Minibinder variants against a bacterial B12-binding N-terminal domain-containing protein

Target sequence: MTDNDEIILADLNDEELVEQMHDDLYDGMQEEVVEGVKILLSRDWTPYDVLTKALVEGMTIVGIDFRDGILFVPEVLMAANAMKAGMVVLRPLLAETGAPRVGKAVIGTVKGDIHDIGKNLVSMMWRCWL

Starting binder, 84 residues: SSPIERLLDRALESGDAELFARAFVVALREVVRRENRLDEGDEEEKAELDRLFDRAIFSGLAFLDLQEGDPSSAEKFRAWDAQQ

In silico complex, binder last:
Amino acid sequence: MTDNDEIILADLNDEELVEQMHDDLYDGMQEEVVEGVKILLSRDWTPYDVLTKALVEGMTIVGIDFRDGILFVPEVLMAANAMKAGMVVLRPLLAETGAPRVGKAVIGTVKGDIHDIGKNLVSMMWRCWL
Amino acid sequence: SSPIERLLDRALESGDAELFARAFVVALREVVRRENRLDEGDEEEKAELDRLFDRAIFSGLAFLDLQEGDPSSAEKFRAWDAQQ
């Protein structure tokens, strides 16, 4: 393609790519989410940071719109499937690290920041799950 | 019914955020454990794991909204689950 109308994920910087991955997740674009995961990993992002900042935060956005009646069950399921596709890539890399580093940080954030506690809890569960 | 299904039922009936968080962790852990052993041709197991993954995700979303005092996602999950 010689025109520049299409979004080429590899041309995005990290912040732009994470925002684009949130949009791709929201729209259920499985292949694009997988591509974004692989690009962030190639840029020395840890699998944990890709999981939490690109996928879990993206699903939080989906959850807000589901709560607010903007998205319905079919749209949430499409986004969940795109998240699952990205997780398939991350799963073996998270297992290879073998480091149980997250649980201590979760203890220190209780009660004062419910939104962050929720995200941290989900992220810790994913990591401890490995 | 399985222990995971009973946990999900308790979470849906009570609307309790901690039960949804627990259901999310237990269901997702089971999905990953079974996916690691999944033969690519086992369509029945794949479908079952996909359904369990969906219920895990909705449990997590219900938990997040309940942490902000909003039961809407939990109520929508309950309504959807009852139709399955």
């Amino acid at each position: 393609m010689t025109d520049n109308d299409e979004i080429i994920l590899a041309d995005l910087n990290d912040e732009e790519l994470v925002e684009q991955m949130h949009d791709d997740l929201y729209d259920g674009m499985q292949e694009e989410v997988v591509e974004g995961v692989k690009i962030l990993l190639s840029r020395d992002w840890t699998p944990y940071d890709v999981l939490t900042k690109a996928l879990v935060e993206g699903m939080t956005i989906v959850g807000i719109d589901f709560r607010d009646g903007i998205l319905f069950v079919p749209e949430v399921l499409m986004a969940a499937n795109a998240m699952k596709a990205g997780m398939v890539v991350l799963r073996p890399l998270l297992a290879e690290t073998g480091a149980p580093r997250v649980g201590k940080a979760v203890i220190g954030t209780v009660k004062g920041d419910i939104h962050d506690i929720g995200k941290n809890l989900v992220s810790m569960m994913w990591r401890c799950w490995l | 019914s399985s222990p995971i299904e009973r946990l999900l039922d308790r979470a849906l009936e009570s609307g309790d955020a901690e039960l949804f968080a627990r259901a999310f962790v237990v269901a997702l852990r089971e999905v990953v454990r079974r996916e690691n052993r999944l033969d690519e041709g086992d369509e029945e197991e794949k479908a079952e794991l996909d359904r369990l993954f969906d219920r895990a995700i909705f449990s997590g979303l219900a938990f997040l909204d309940l942490q902000e005092g909003d039961p809407s996602s939990a109520e929508k999950f309950r309504a959807w689950d009852a139709q399955q």

The site on the target is mostly helical. The binder's helix 2 lies against target Met125 and Trp129, helix 3 crosses a largely nonpolar surface that includes target Phe66, Val73, Leu77 and Ala80, and helix 4 also reaches target Phe66 and Val73. Acidic binder side chains form salt bridges with target Arg67 and Lys84.

All structures and binding effects described here are computed rather than measured. Each variant is made by mutating the parent sequence, the best binder up to that point, and its mutations carry forward only if it is predicted to bind more tightly.

1. What happens when V32Y in helix 2 is combined with L61F in helix 3? Prediction: The variant is expected to be a weaker binder. In the parent sequence, binder Val32 rests against target Trp129 and binder Leu61 against target Gly63. Both mutations add aromatic bulk, but the variant cannot be placed reliably on the target, so the effect of either ring is unclear.

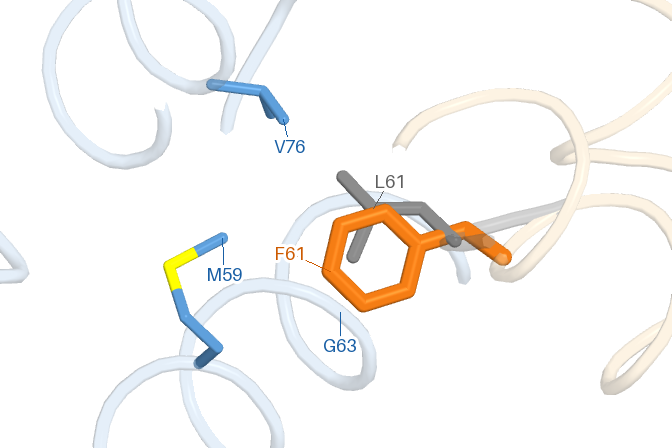
L61F is shown with the old side chain in gray, the new one in orange, and target Met59, Gly63 and Val76 in blue. The close-ups each come from a single predicted structure, whose polar contacts are dashed; a bond that most other predictions lack is treated as absent in the text.

2. How do R29A and V32L, both in helix 2, affect binding? Prediction: This variant is predicted to bind more tightly. Binder Arg29 has no stable partner, whereas Ala29 sits against target Cys128 and Trp129. Binder Leu32 keeps valine's contact with target Trp129 and also reaches Met87. Fuller nonpolar packing probably helps, though the credit cannot be divided. Both mutations enter the parent sequence.

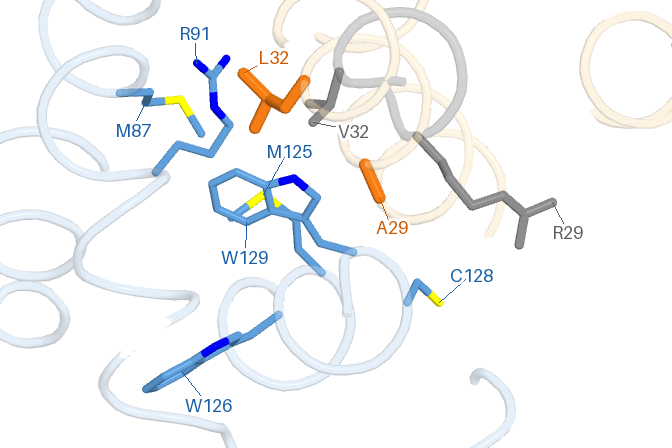
V32L and R29A are shown with target Met87, Cys128 and Trp129.

3. What follows from R33M in helix 2 and L64V in helix 3? Prediction: A much weaker binder is expected. Binder Arg33 donates a hydrogen bond to the backbone of target Cys128, and binder Leu64 touches target Ile117. Methionine's side chain cannot make that bond and valine has less reach, so either loss may matter, although there is no dependable model of the new complex.

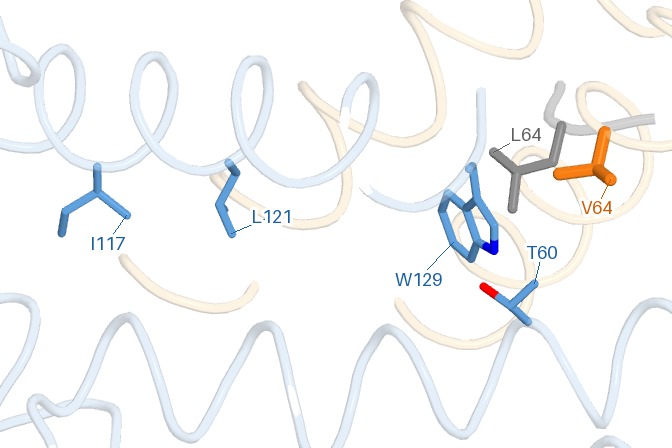
L64V is shown with target Ile117 and Leu121.

4. What if F58L and L61F move an aromatic ring one turn along helix 3? Prediction: The variant is predicted to bind more tightly. Binder Phe58 covers target Phe66, Val73, Val76 and Leu77, of which Leu58 retains Val73 and Leu77. Binder Phe61 keeps leucine's contact with target Gly63 and adds Phe66, Val76, Ile117 and Leu121. Glycine's lack of a side chain plausibly leaves room for the ring. The binder also shifts, bringing its Phe24 to target Met124 and its Ile57 to target Leu77 while giving up some other contacts. Both mutations are kept.

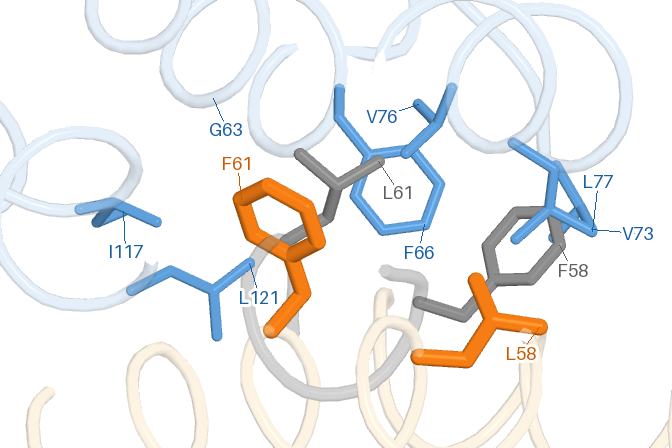
L61F and F58L are shown with target Gly63, Phe66, Val73 and Leu77.

5. How does the binder respond to D54W and F61Y in helix 3? Prediction: It is predicted to bind far more weakly. Binder Asp54 touches target Leu77 and hydrogen-bonds to Asn81, an arrangement that bulky tryptophan may disrupt. Tyrosine adds a hydroxyl where binder Phe61 meets nonpolar target residues. Both explanations are tentative because no clear binding geometry emerges.

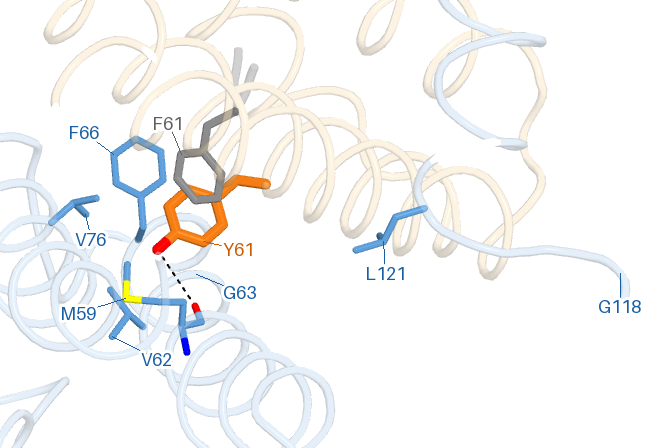
F61Y is shown with target Met59, Gly63, Phe66 and Val76.

6. What is the effect of A29V in helix 2 with K76F in helix 4? Prediction: This is expected to be a much weaker binder. Binder Ala29 only grazes target Cys128, while binder Lys76 lies along target Phe66 and hydrogen-bonds to its backbone. A phenylalanine side chain cannot donate that bond, which is one possible cause, but the variant's position on the target is uncertain.

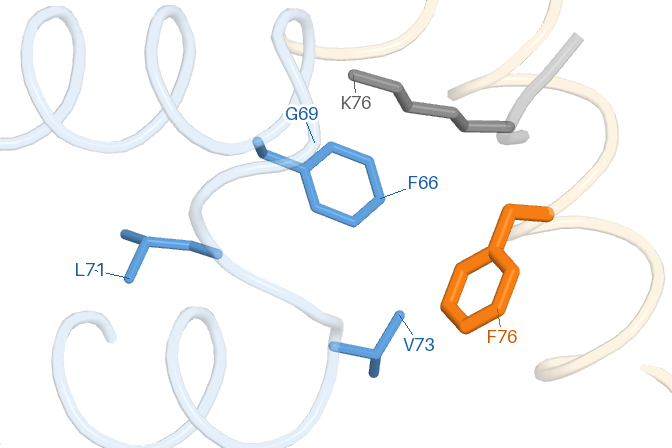
K76F is shown with target Phe66, Gly69 and Val73.

7. What happens when E68L in helix 3 and K76I in helix 4 replace charges with nonpolar groups? Prediction: The variant is predicted to bind much more weakly. Binder Glu68 makes only a glancing contact with target Ile114, and isoleucine cannot reproduce lysine's hydrogen bond to target Phe66. No reliable complex results. Together with variant 6, this suggests that binder Lys76 matters, though neither variant changes it alone.

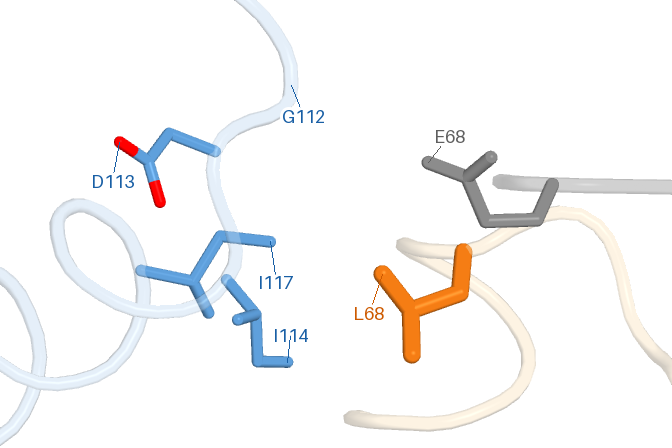
E68L is shown with target Ile114 and Ile117.

8. What does L32Y in helix 2 do on its own? Prediction: A stronger binder is expected. Binder Leu32 touches target Lys84 and Trp129, whereas Tyr32 touches target Arg91 and Trp129. An aromatic ring may suit the flat groups of arginine and tryptophan. The binder resettles, with its Leu28 and Phe53 gaining target Trp129, its Phe24 leaving target Met124, and its Phe61 leaving target Ile117 and Leu121. L32Y joins the parent sequence, which now holds both residues introduced in variant 1, so their effect appears to depend on the surrounding sequence.

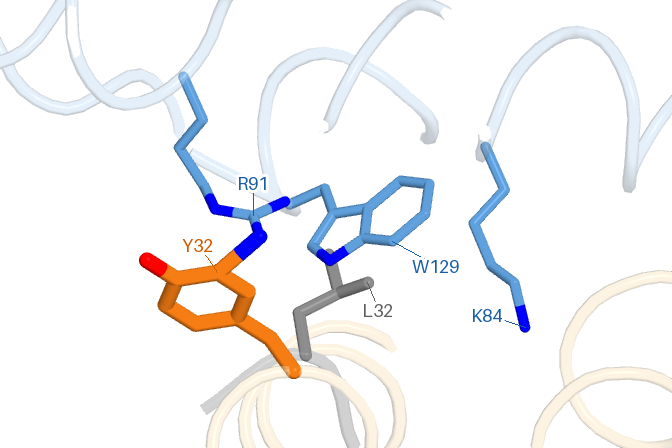
L32Y is shown with target Lys84, Arg91 and Trp129.

9. What if E18L and V25E relocate a negative charge along helix 2? Prediction: The variant is predicted to bind more tightly. Binder Glu18 touches target Val110, but Leu18 has no lasting contact. Binder Glu25 lies against target Cys128 just as valine does, and binder Ser72 loses its hydrogen bond to the backbone of target Arg67. These contacts do not explain the gain. Both mutations carry forward.

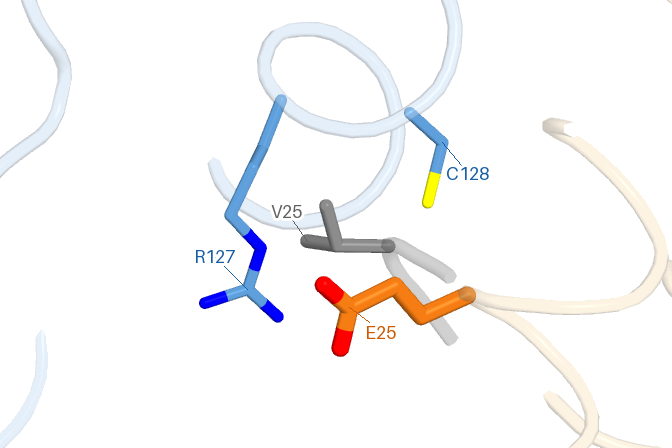
V25E is shown with target Arg127 and Cys128.

10. How do N36W in helix 2 and W80M in helix 4 change binding? Prediction: The result is expected to be a far weaker binder. Binder Asn36 has no consistent contact with the target, while binder Trp80 covers target Val73 and Leu77. Methionine may cover that patch less well than a broad ring, but without a trustworthy model the added tryptophan cannot be ruled out as the cause.

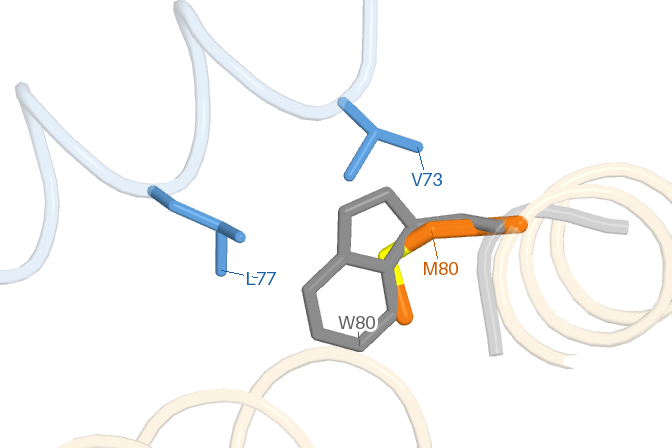
W80M is shown with target Val73 and Leu77.

11. What comes of pairing E25A in helix 2 with L64D in helix 3? Prediction: This variant is predicted to bind more weakly. Binder Ala25 loses glutamate's contact with target Cys128. Binder Leu64 lies against target Ile117 and Leu121, whereas Asp64 meets target Asn120 instead, probably because a carboxylate suits those nonpolar neighbours poorly. Binder Glu68 and Lys76 also lose their polar bonds to target Arg67, although binder Ser72 gains one.

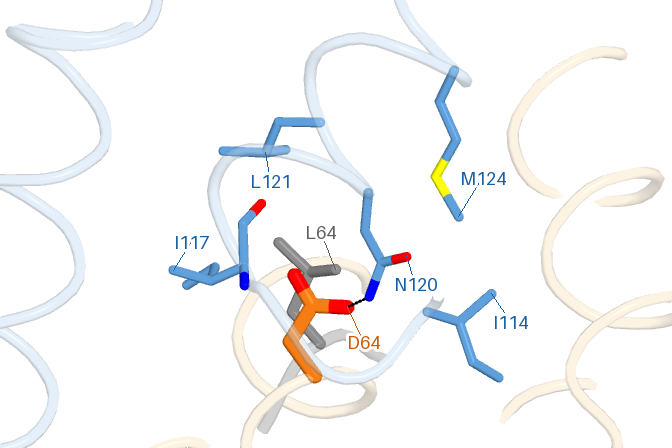
L64D is shown with target Ile117, Asn120 and Leu121.

12. What do the polar exchanges D65Q and Q67N in helix 3 do? Prediction: A much weaker binder is expected. Binder Asp65 lies against target Arg67, but Gln65 meets target Ile117. At binder position 67, a faint contact moves from target Ile114 to Val110. Removing a negative charge beside arginine may unsettle the wider interface, since binder Leu28, Tyr32 and Leu58 lose target Trp129, Arg91 and Phe66 respectively, while new contacts form at target Leu121 and Met125.

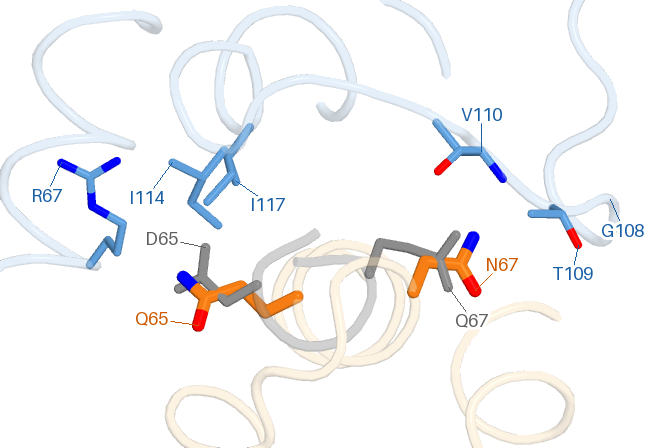
D65Q and Q67N are shown with target Arg67, Val110, Ile114 and Ile117.

13. How does the binder fare with F24L and A29D in helix 2? Prediction: It is predicted to bind about as tightly as before. Binder Phe24 spans target Met124, Met125 and Cys128, while Leu24 reaches only Met125. The binder shifts, and its Asp29 forms a salt bridge with target Arg91, where alanine has no stable contact. The new charge pair may offset the lost packing. The parent sequence stays unchanged.

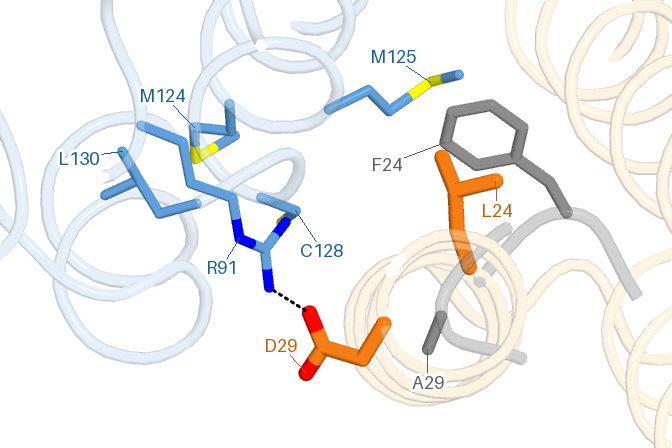
F24L and A29D are shown with target Arg91, Met124, Met125 and Cys128.

14. What happens when F53W enlarges a ring in helix 3? Prediction: The variant is expected to be a weaker binder. Binder Phe53 fits against target Ala80, Asn81 and Lys84. Tryptophan adds a hydrogen bond to the backbone of target Ala80 but loses Asn81, and binder Ile57 leaves target Leu77. The larger ring seems to disturb the local fit, despite a new salt bridge between binder Asp50 and target Lys84.

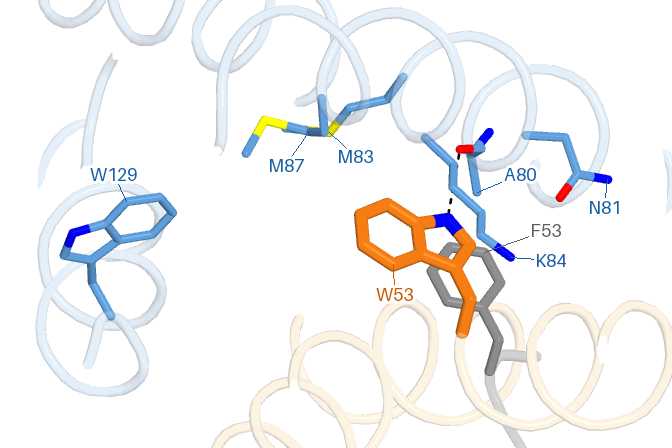
F53W is shown with target Ala80, Asn81 and Lys84.

15. What is the effect of A21G and L28F in helix 2? Prediction: The variant is predicted to bind far more weakly. Binder Leu28 touches target Cys128 and Trp129, whereas Phe28 touches target Met125 and Cys128. Neither residue at binder position 21 holds a contact, but glycine tends to destabilize helices. A looser helix, the loss of packing against target Trp129, or both could be responsible.

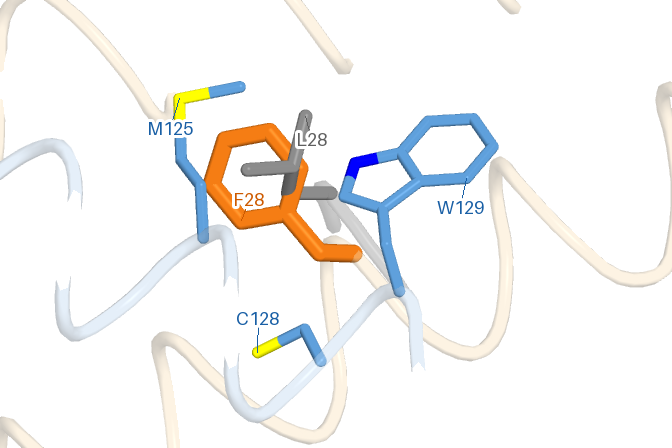
L28F is shown with target Met125, Cys128 and Trp129.

16. What if L58R and F61D introduce opposite charges into helix 3? Prediction: A far weaker binder is expected. Binder Leu58 contacts target Phe66, Val73 and Leu77, and binder Phe61 contacts target Met59, Gly63, Phe66 and Val76. The variant finds no convincing placement, probably because charged groups would have to shed water against this nonpolar surface.

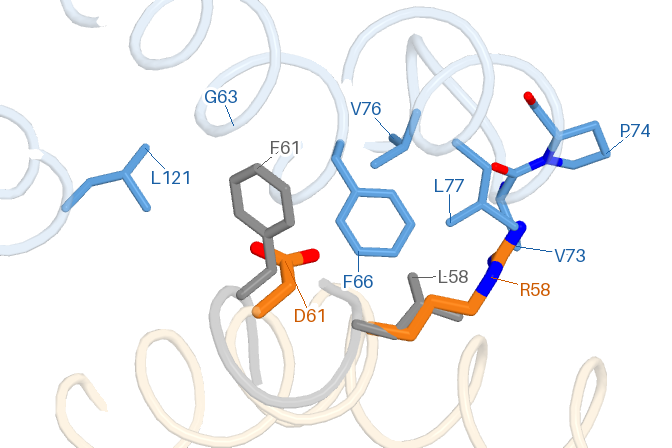
F61D and L58R are overlaid on the parent's pose, with target Gly63, Phe66, Val73 and Leu77.

17. What does F24G in helix 2 do alone? Prediction: The variant is predicted to bind much more weakly. Glycine keeps none of the ring's contacts with target Met124, Met125 and Cys128. The binder moves, and its Leu28 separates from target Trp129. This single mutation points to a need for nonpolar bulk here, although added helix flexibility may contribute.

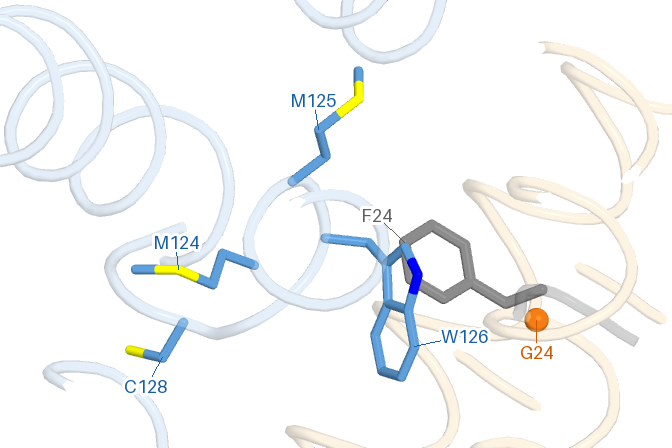
F24G is shown with target Met124, Met125 and Cys128.

18. How do A29R in helix 2 and F61Y in helix 3 affect binding? Prediction: This is expected to be a much weaker binder. Binder Ala29 has no regular partner, while binder Phe61 occupies the patch around target Gly63. The new contacts cannot be assigned with confidence. As in variant 5, burying a hydroxyl may be costly, but the returning arginine could also play a part.

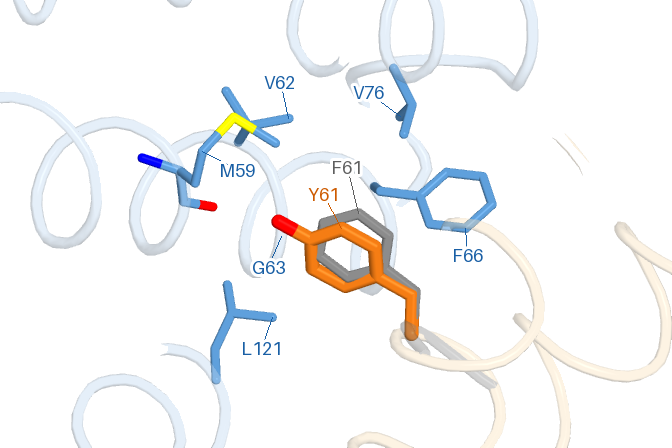
F61Y is overlaid on the parent's pose, with target Met59, Gly63, Phe66 and Val76.

19. What follows from F53M and F61Q in helix 3? Prediction: The variant is predicted to bind far more weakly. Binder Phe53 covers target Ala80, Asn81 and Lys84, and binder Phe61 covers the patch around target Gly63. Flexible methionine and polar glutamine probably replace these rings poorly, though no well-defined complex is available to show which matters more.

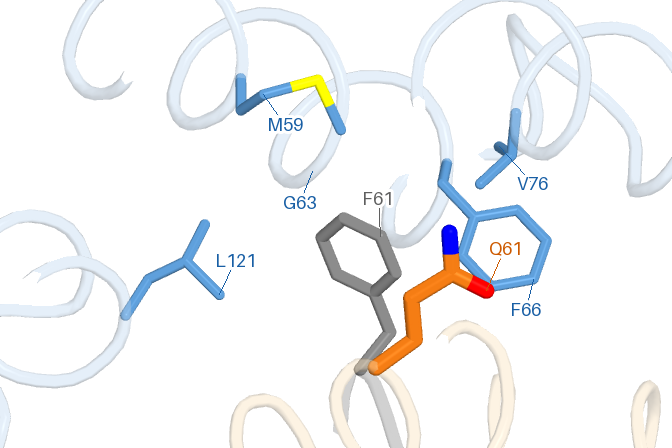
F61Q is shown with target Met59, Gly63, Phe66 and Val76.

The best design overall is variant 9, which is expected to be a far stronger binder than the starting sequence. It carries E18L, V25E, R29A, V32Y, F58L and L61F.

Final binder sequence: SSPIERLLDRALESGDALLFARAFEVALAEVYRRENRLDEGDEEEKAELDRLFDRAILSGFAFLDLQEGDPSSAEKFRAWDAQQ

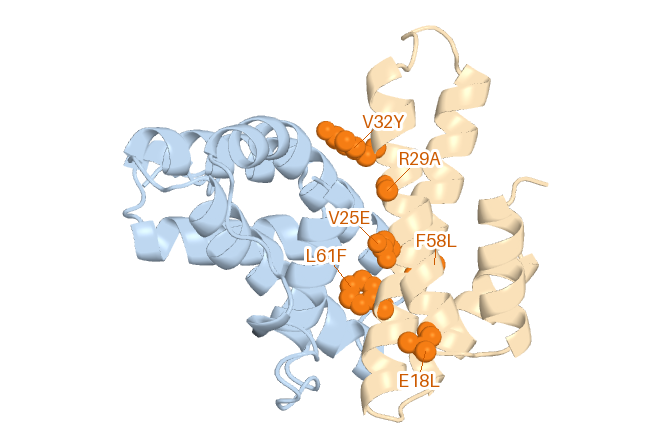
The whole final complex is shown with the target in pale blue, the binder in pale orange, and side chains that differ from the start as orange spheres.

Against this target, the predictions favor a nonpolar face on binder helix 3. It places Phe61 over target Gly63 and Phe66, Leu58 against target Val73 and Leu77, Phe53 and Ile57 around target Ala80, and Leu64 against target Ile117 and Leu121. On binder helix 2, they favor a large nonpolar residue at position 24 against target Met125, leucine at 28 beside target Trp129, and tyrosine at 32 against target Arg91.

Around this core, the favored design keeps charged partners. Binder Glu35 pairs with target Lys84, binder Asp65 and Glu68 meet target Arg67, and binder Lys76 hydrogen-bonds to the backbone of target Phe66 and Arg67.

Single mutations argue directly against glycine at binder position 24 and tryptophan at 53. With less certainty, because the evidence comes from paired mutations, the predictions also disfavor charges at binder positions 58 and 64, polar groups at 61 (even tyrosine's hydroxyl), and replacing binder Asp65, Lys76 or Trp80.